# Designing a minibinder for a nucleotidyltransferase family protein

The target is a nucleotidyltransferase family protein from Deltaproteobacteria bacterium.

Target sequence: MDLIAELESLVDALDREGVEYALCGGLALGLHGHPRATMDIDLLVRPEQLADAIRVARGNGFDLPARKMVFGLRTGIPREVQRVSKVDPHSNDLMPLDLLLVNAELEAVWRSRMAFDVGGHRMIVVSRDGLATMKRIAGRPQDLVDLAKLEGRSENDGTVE

Starting binder sequence: MSEEEEKKKIIEEFEEKFKEVGAKLKKTDDEVYVYNEDDDDEVIFDKNVDPKELKIQLKETLELFEDLKNGKEII

Structure prediction before any mutation:
Amino acid sequence: MDLIAELESLVDALDREGVEYALCGGLALGLHGHPRATMDIDLLVRPEQLADAIRVARGNGFDLPARKMVFGLRTGIPREVQRVSKVDPHSNDLMPLDLLLVNAELEAVWRSRMAFDVGGHRMIVVSRDGLATMKRIAGRPQDLVDLAKLEGRSENDGTVE
Amino acid sequence: MSEEEEKKKIIEEFEEKFKEVGAKLKKTDDEVYVYNEDDDDEVIFDKNVDPKELKIQLKETLELFEDLKNGKEII
């Protein structure tokens, strides 16, 4: 099961159904020039369209029932995620799809989302600054590694201007 | 064995495993959920999940909490 092919199929379905999204997480990091191994598809969605996003995802084979995940429930601004998973028919491994809910802390990230051309497919992706913001908010060790890569680009990007 | 009895056995199988990673697996009349007391993180499972899917989701969630403990990204 090809993660990029699954992403392309999923975003085409979301577009057809009028469900807005923005790609984030490890795949978005790769599109901003810092690819690393990842098994998940991570999408920002508005809470008002969550049910529609889950329905579309189920139609694309992400049909292991949704789990509601809440991080930092008591100790911060809660971050809400709905996870649905697709079973890889060849390996029996899971491909998680995480639907992150846009909250007040993420509104600027949502507004700055931008179109990418990925192999002839139009995809909506969080901006580089938006992704950095999300990594800063999450703040776990891997997020800080990712953030350092995003922040280090300006001096060593190969263009001196 | 009824679907609910099967789910109960699956939950009992995972309870100790979650304690080992600093979480609690609980079942109420309305929900099955995992709660991390230290970080106040919560995972709530769809109440309509069948026993086979519940076991898969619990295994995946256990791996998630192990990853969180080891500093892997959430999203």

All structures, and all judgments of whether binding rises, falls or holds, are computed rather than measured.

## Round 1

Is it true that L68I would impair recognition of the target?

No, predicted recognition stays steady. Binder L68, in helix 2, rests against target R140, and isoleucine keeps that contact with a similarly sized hydrocarbon side chain. The starting design remains the running best.

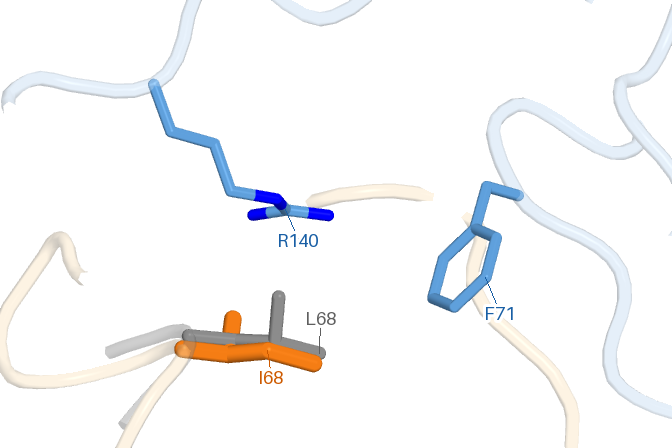
L68I beside target F71 and R140, with the old side chain gray, the new one orange and target residues blue. In every panel, a dashed line is a polar contact in that particular model; some don't hold up in repeat predictions, and the text doesn't count them.

## Round 2

Would L68E make the binder bind any differently from the running best?

Yes, far more weakly, by prediction. Leucine's contact with target R140 gives way to a complex that cannot be placed reliably. Although glutamate could pair with arginine, this site apparently needs nonpolar packing. Leucine stays.

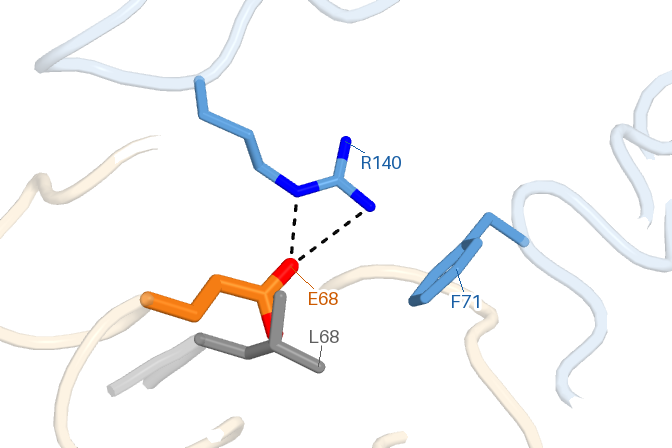
L68E near target F71 and R140.

## Round 3

What happens to affinity when L64M/I74N is introduced?

Predicted affinity falls sharply, and the pair is dropped. Binder L64, in helix 2, grazes target M69, while binder loop residue I74 lies against target F71 and R140. Polar asparagine may suit that surface poorly, but the variant has no dependable pose, and either mutation could be responsible.

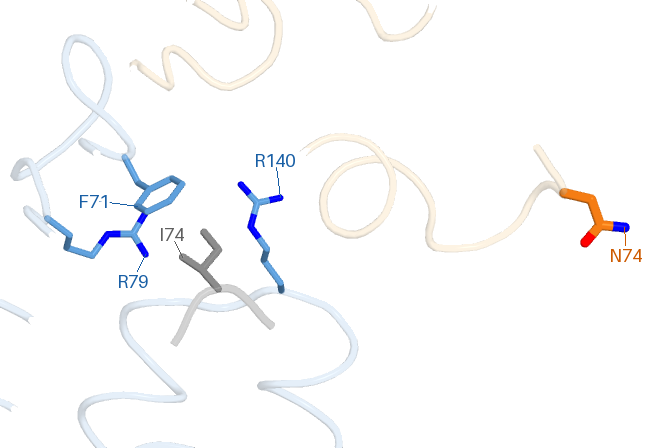
I74N, laid onto the earlier design's pose, with target F71, R79 and R140.

## Round 4

May I ask whether E53R/E73R is bad news for binding?

It is predicted to be neither good nor bad, so the running best stands. In binder helix 2, R53 only brushes target L64 and P65, where glutamate packed. Binder loop position 73 trades its salt bridge to target R36 for bridges to target D40 and D42, but now faces R36 with like charge. Gains and losses may cancel.

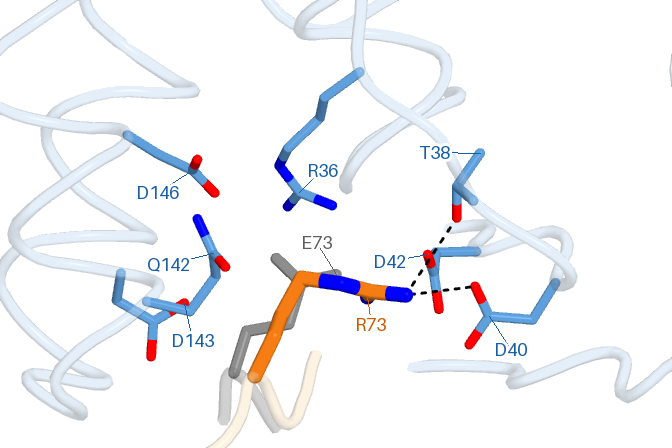
E73R among target R36, D40, D42, Q142, D143 and D146.

## Round 5

V43Q would impair recognition of the target: true?

True, predicted recognition suffers badly, and valine stays. Binder V43, in strand 3, sits against target R67 and M69; with glutamine, no convincing complex emerges. Valine is nonpolar and favors strands, and both properties probably matter where binder and target strands pair.

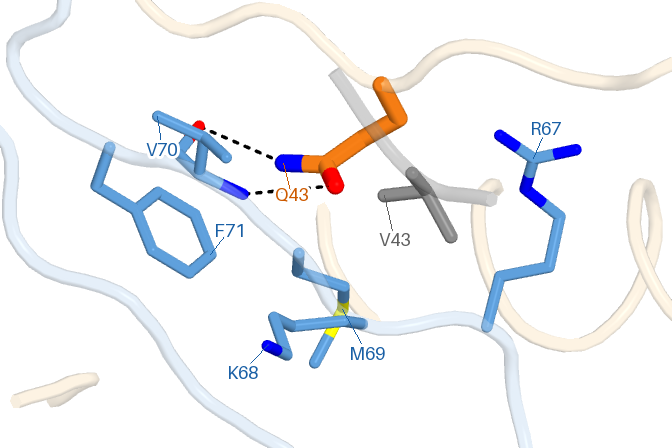
V43Q beside the target stretch from R67 to F71.

## Round 6

Would D39G change how strongly the binder binds?

Yes, it is predicted to bind more strongly, and becomes the running best. Binder loop residue D39 only skims target G72, L73, T75 and R140, and glycine skims L73 and R74. However, neighboring binder D40 gains hydrogen bonds to the backbone of target G72 and L73. Glycine's flexibility plausibly lets the loop settle closer.

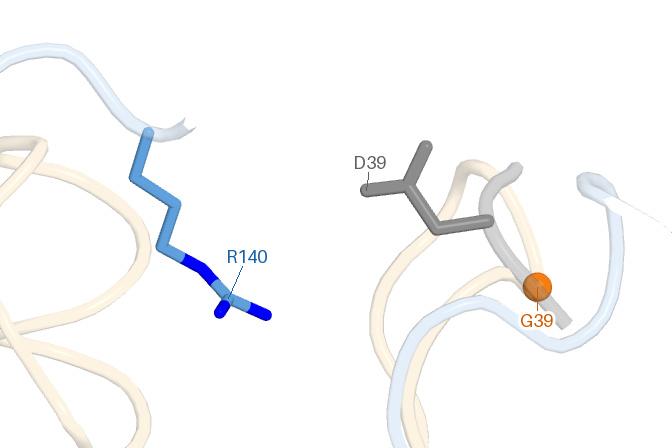
D39G near target R140.

## Round 7

How does affinity respond to E42L/L68Q?

Predicted affinity drops steeply, and neither mutation is kept. In binder strand 3, L42 retains glutamate's backbone bond to target V70 but loses its packing on L73. Binder Q68 loses leucine's contacts with target F71 and R140. This echoes L68E, though the two mutations' effects cannot be separated.

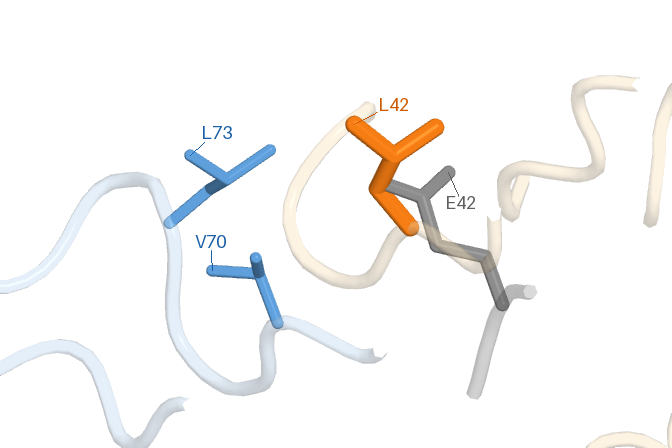
E42L beside target V70 and L73.

## Round 8

Is L64A bad news for binding?

Yes, very bad news in the prediction, so leucine stays. In the running best, binder L64 reaches from helix 2 to target F71, whereas alanine makes no lasting contact. The smaller side chain probably leaves a gap beside the aromatic ring.

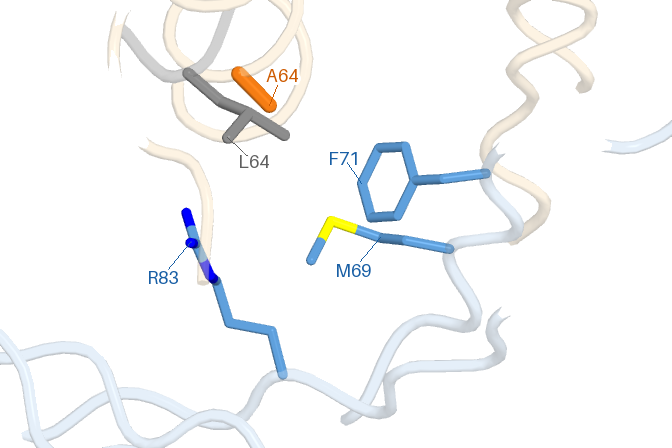
L64A with target M69, F71 and R83.

## Round 9

Is it true that F45N would impair recognition?

Yes, predicted recognition weakens, and the mutation is discarded. Binder F45, in strand 3, lies against target R67; asparagine loses that contact. The binder also shifts, breaking the backbone bond between its D40 and target G72. A broad ring likely supports the arginine better than a small amide.

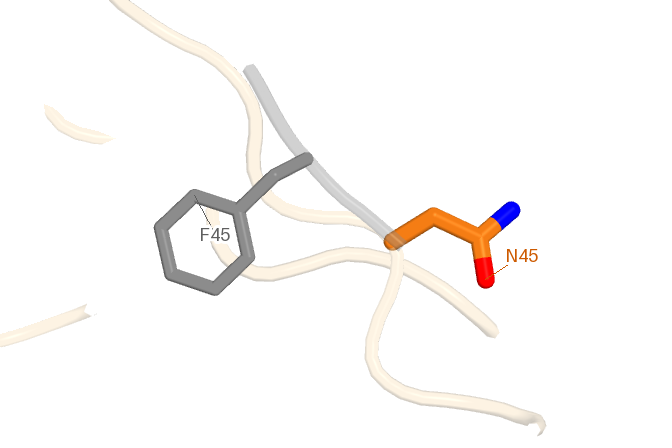
F45N, with the old binder laid onto the new pose and no target residue close enough to draw.

## Round 10

Would G71D bind any differently from the running best?

No, predicted binding is essentially unchanged, so glycine remains. Binder loop residue G71 lightly touches target R140, P141 and Q142. Aspartate forms a salt bridge with R140 and packs against P141, while binder Q57 loses a hydrogen bond to target R67. A new charge pair need not bring a net gain.

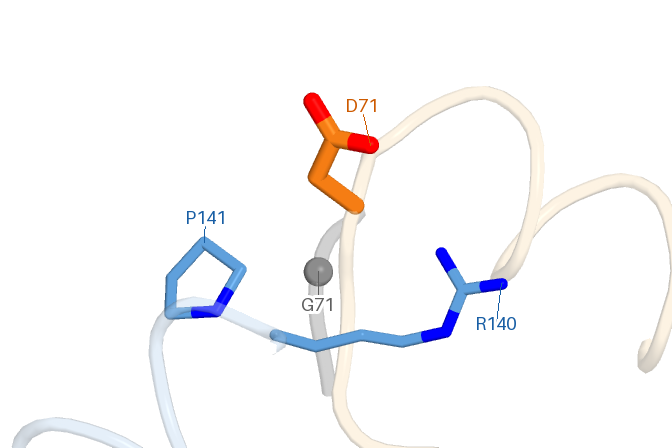
G71D beside target R140 and P141.

## Round 11

What happens to affinity with E73S?

Predicted affinity rises, and this becomes the running best. Binder E73 forms salt bridges with target R36 and K135 but sits close to the target's acidic D42, D143 and D146. Serine hydrogen-bonds to K135 and D143 and keeps the contact with target Q142. A small neutral group probably suits this pocket of mixed charges, where either glutamate or arginine meets some repulsion.

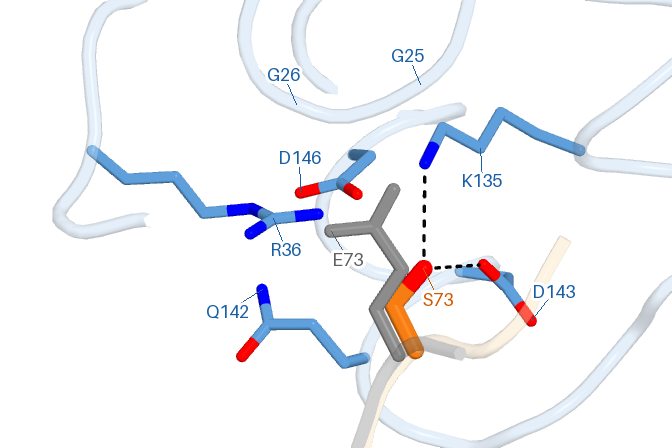
E73S among target R36, K135, Q142, D143 and D146.

## Round 12

Might V49F be bad news for binding?

Yes, predicted binding weakens, so valine stays. Binder loop residue V49 hardly reaches target P65, while phenylalanine packs against it. Rings often sit well on proline, and the contacts do not explain this loss.

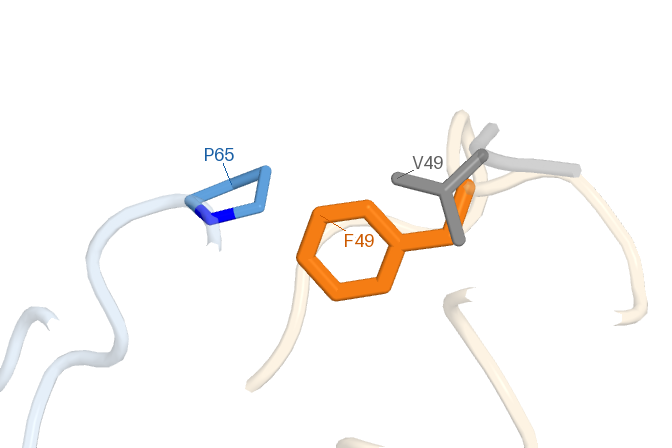
V49F beside target P65.

## Round 13

D40E/D41H would impair recognition: true?

True, predicted recognition is severely impaired, and both aspartates stay. Binder E40 keeps the loop's backbone pairing but loses aspartate's side-chain hydrogen bonds to the backbone of target L73 and R74. In binder strand 3, H41 replaces a salt bridge to target R140 with a hydrogen bond. Extra length at 40, lost charge at 41, or both could be responsible.

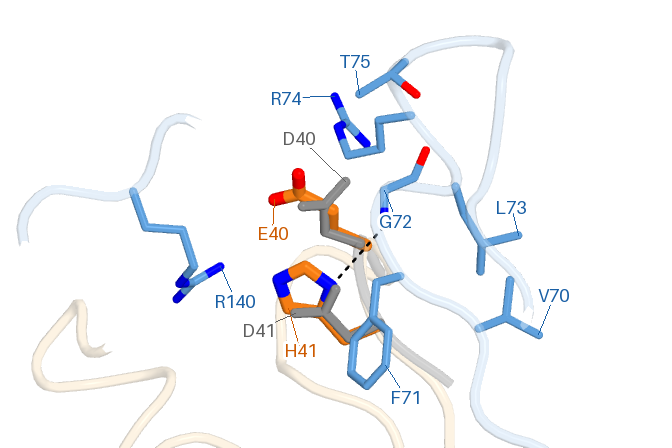
D40E/D41H with target V70 through T75 and R140.

## Round 14

Would D40G/G71P alter binding relative to the running best?

Yes, predicted binding is much weaker, and the pair is rejected. Binder G40 keeps only backbone pairing with target L73, losing aspartate's hold on G72 and R74. Binder P71 touches target P141 but, lacking an amide hydrogen, loses glycine's backbone bond with target Q142. Both loops lose hydrogen bonds, so neither mutation can be singled out.

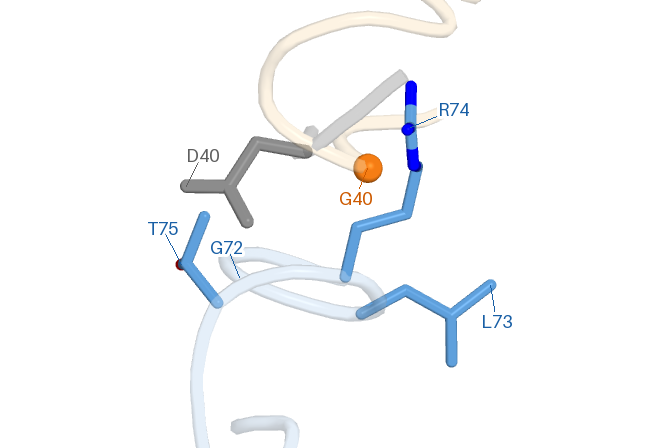
D40G beside target G72, L73, R74 and T75.

## Round 15

What does I74Y do to affinity?

Predicted affinity holds steady, so isoleucine remains. Tyrosine keeps this binder loop's contact with target F71, reaches target V81 and A138, and hydrogen-bonds to target R79. Meanwhile, binder L64 loses target F71, and binder S73 loses its bond to target K135. The larger ring seems to gain contacts at its neighbors' expense.

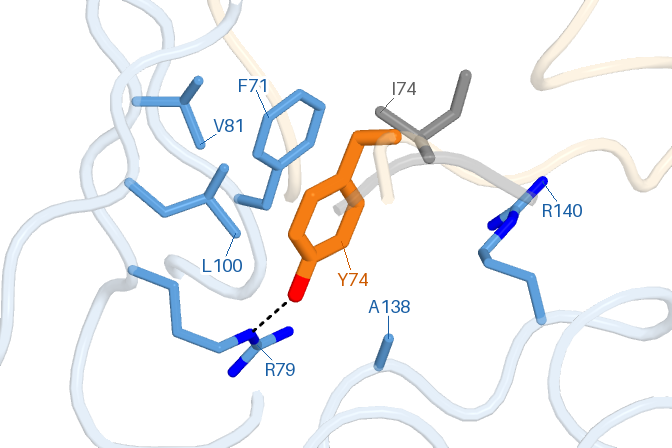
I74Y with target F71, R79, V81, A138 and R140.

## Round 16

May I ask whether S73T is bad news for binding?

Yes, predicted binding declines, and serine stays. Threonine preserves the binder loop's contacts with target Q142 and D143 but loses the hydrogen bond to target K135. Its added methyl group may keep the hydroxyl from serving both partners.

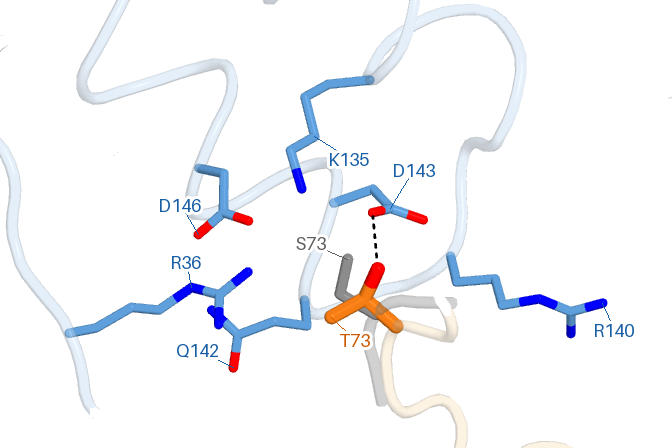
S73T near target K135, Q142 and D143.

## Round 17

Is it true that K24T/Q57I would impair recognition?

No, predicted recognition improves, and both mutations are kept. Binder position 24, in strand 1, makes no sustained target contact with either residue. In binder helix 2, I57 keeps glutamine's packing against target L64 and R67 and adds P65. Isoleucine plausibly suits this largely nonpolar patch, but an indirect contribution from K24T cannot be excluded.

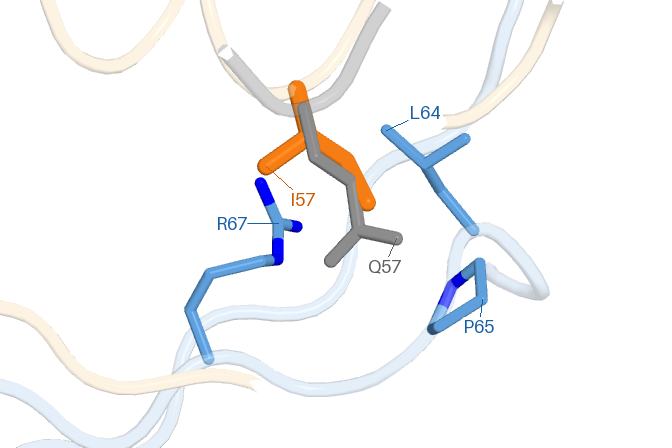
Q57I against target L64, P65 and R67.

## What this target wants from a binder

The overall best design carries K24T/D39G/Q57I/E73S. It is predicted to bind far better than the starting design, with a confidently modelled interface.

Final binder sequence: MSEEEEKKKIIEEFEEKFKEVGATLKKTDDEVYVYNEDGDDEVIFDKNVDPKELKIILKETLELFEDLKNGKSII

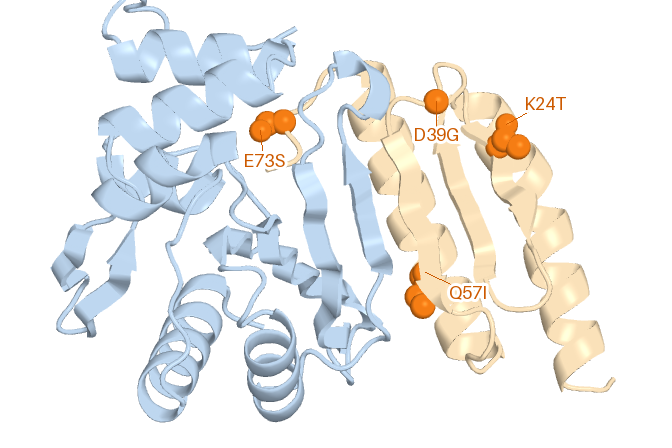
The final complex, with the target pale blue, the binder pale orange and side chains that differ from the start as orange spheres.

The predictions favor a binder whose backbone, at positions 40, 42 and 44, pairs with the target between K68 and L73. They favor flexible glycine at binder position 39, followed by aspartates at 40 and 41, which engage the target's loop backbone and R140, although these aspartates were changed only in double mutants.

Nonpolar packing supports that pairing: binder V43 against target R67 and M69, binder F45 against R67, and binder L64, L68 and I74 around target F71 and R140. Isoleucine is tolerated at binder position 68, and tyrosine at 74. Binder I57, introduced alongside T24, covers target L64 and P65. Binder E60 bridges to target R67 and R83, but was never varied. At binder position 73, the predictions favor small, neutral serine between target K135 and D143.

They argue against polar replacements at binder positions 43, 45 and 68, alanine at 64, phenylalanine at 49 and threonine at 73. An added salt bridge or larger side chain does not by itself improve predicted binding.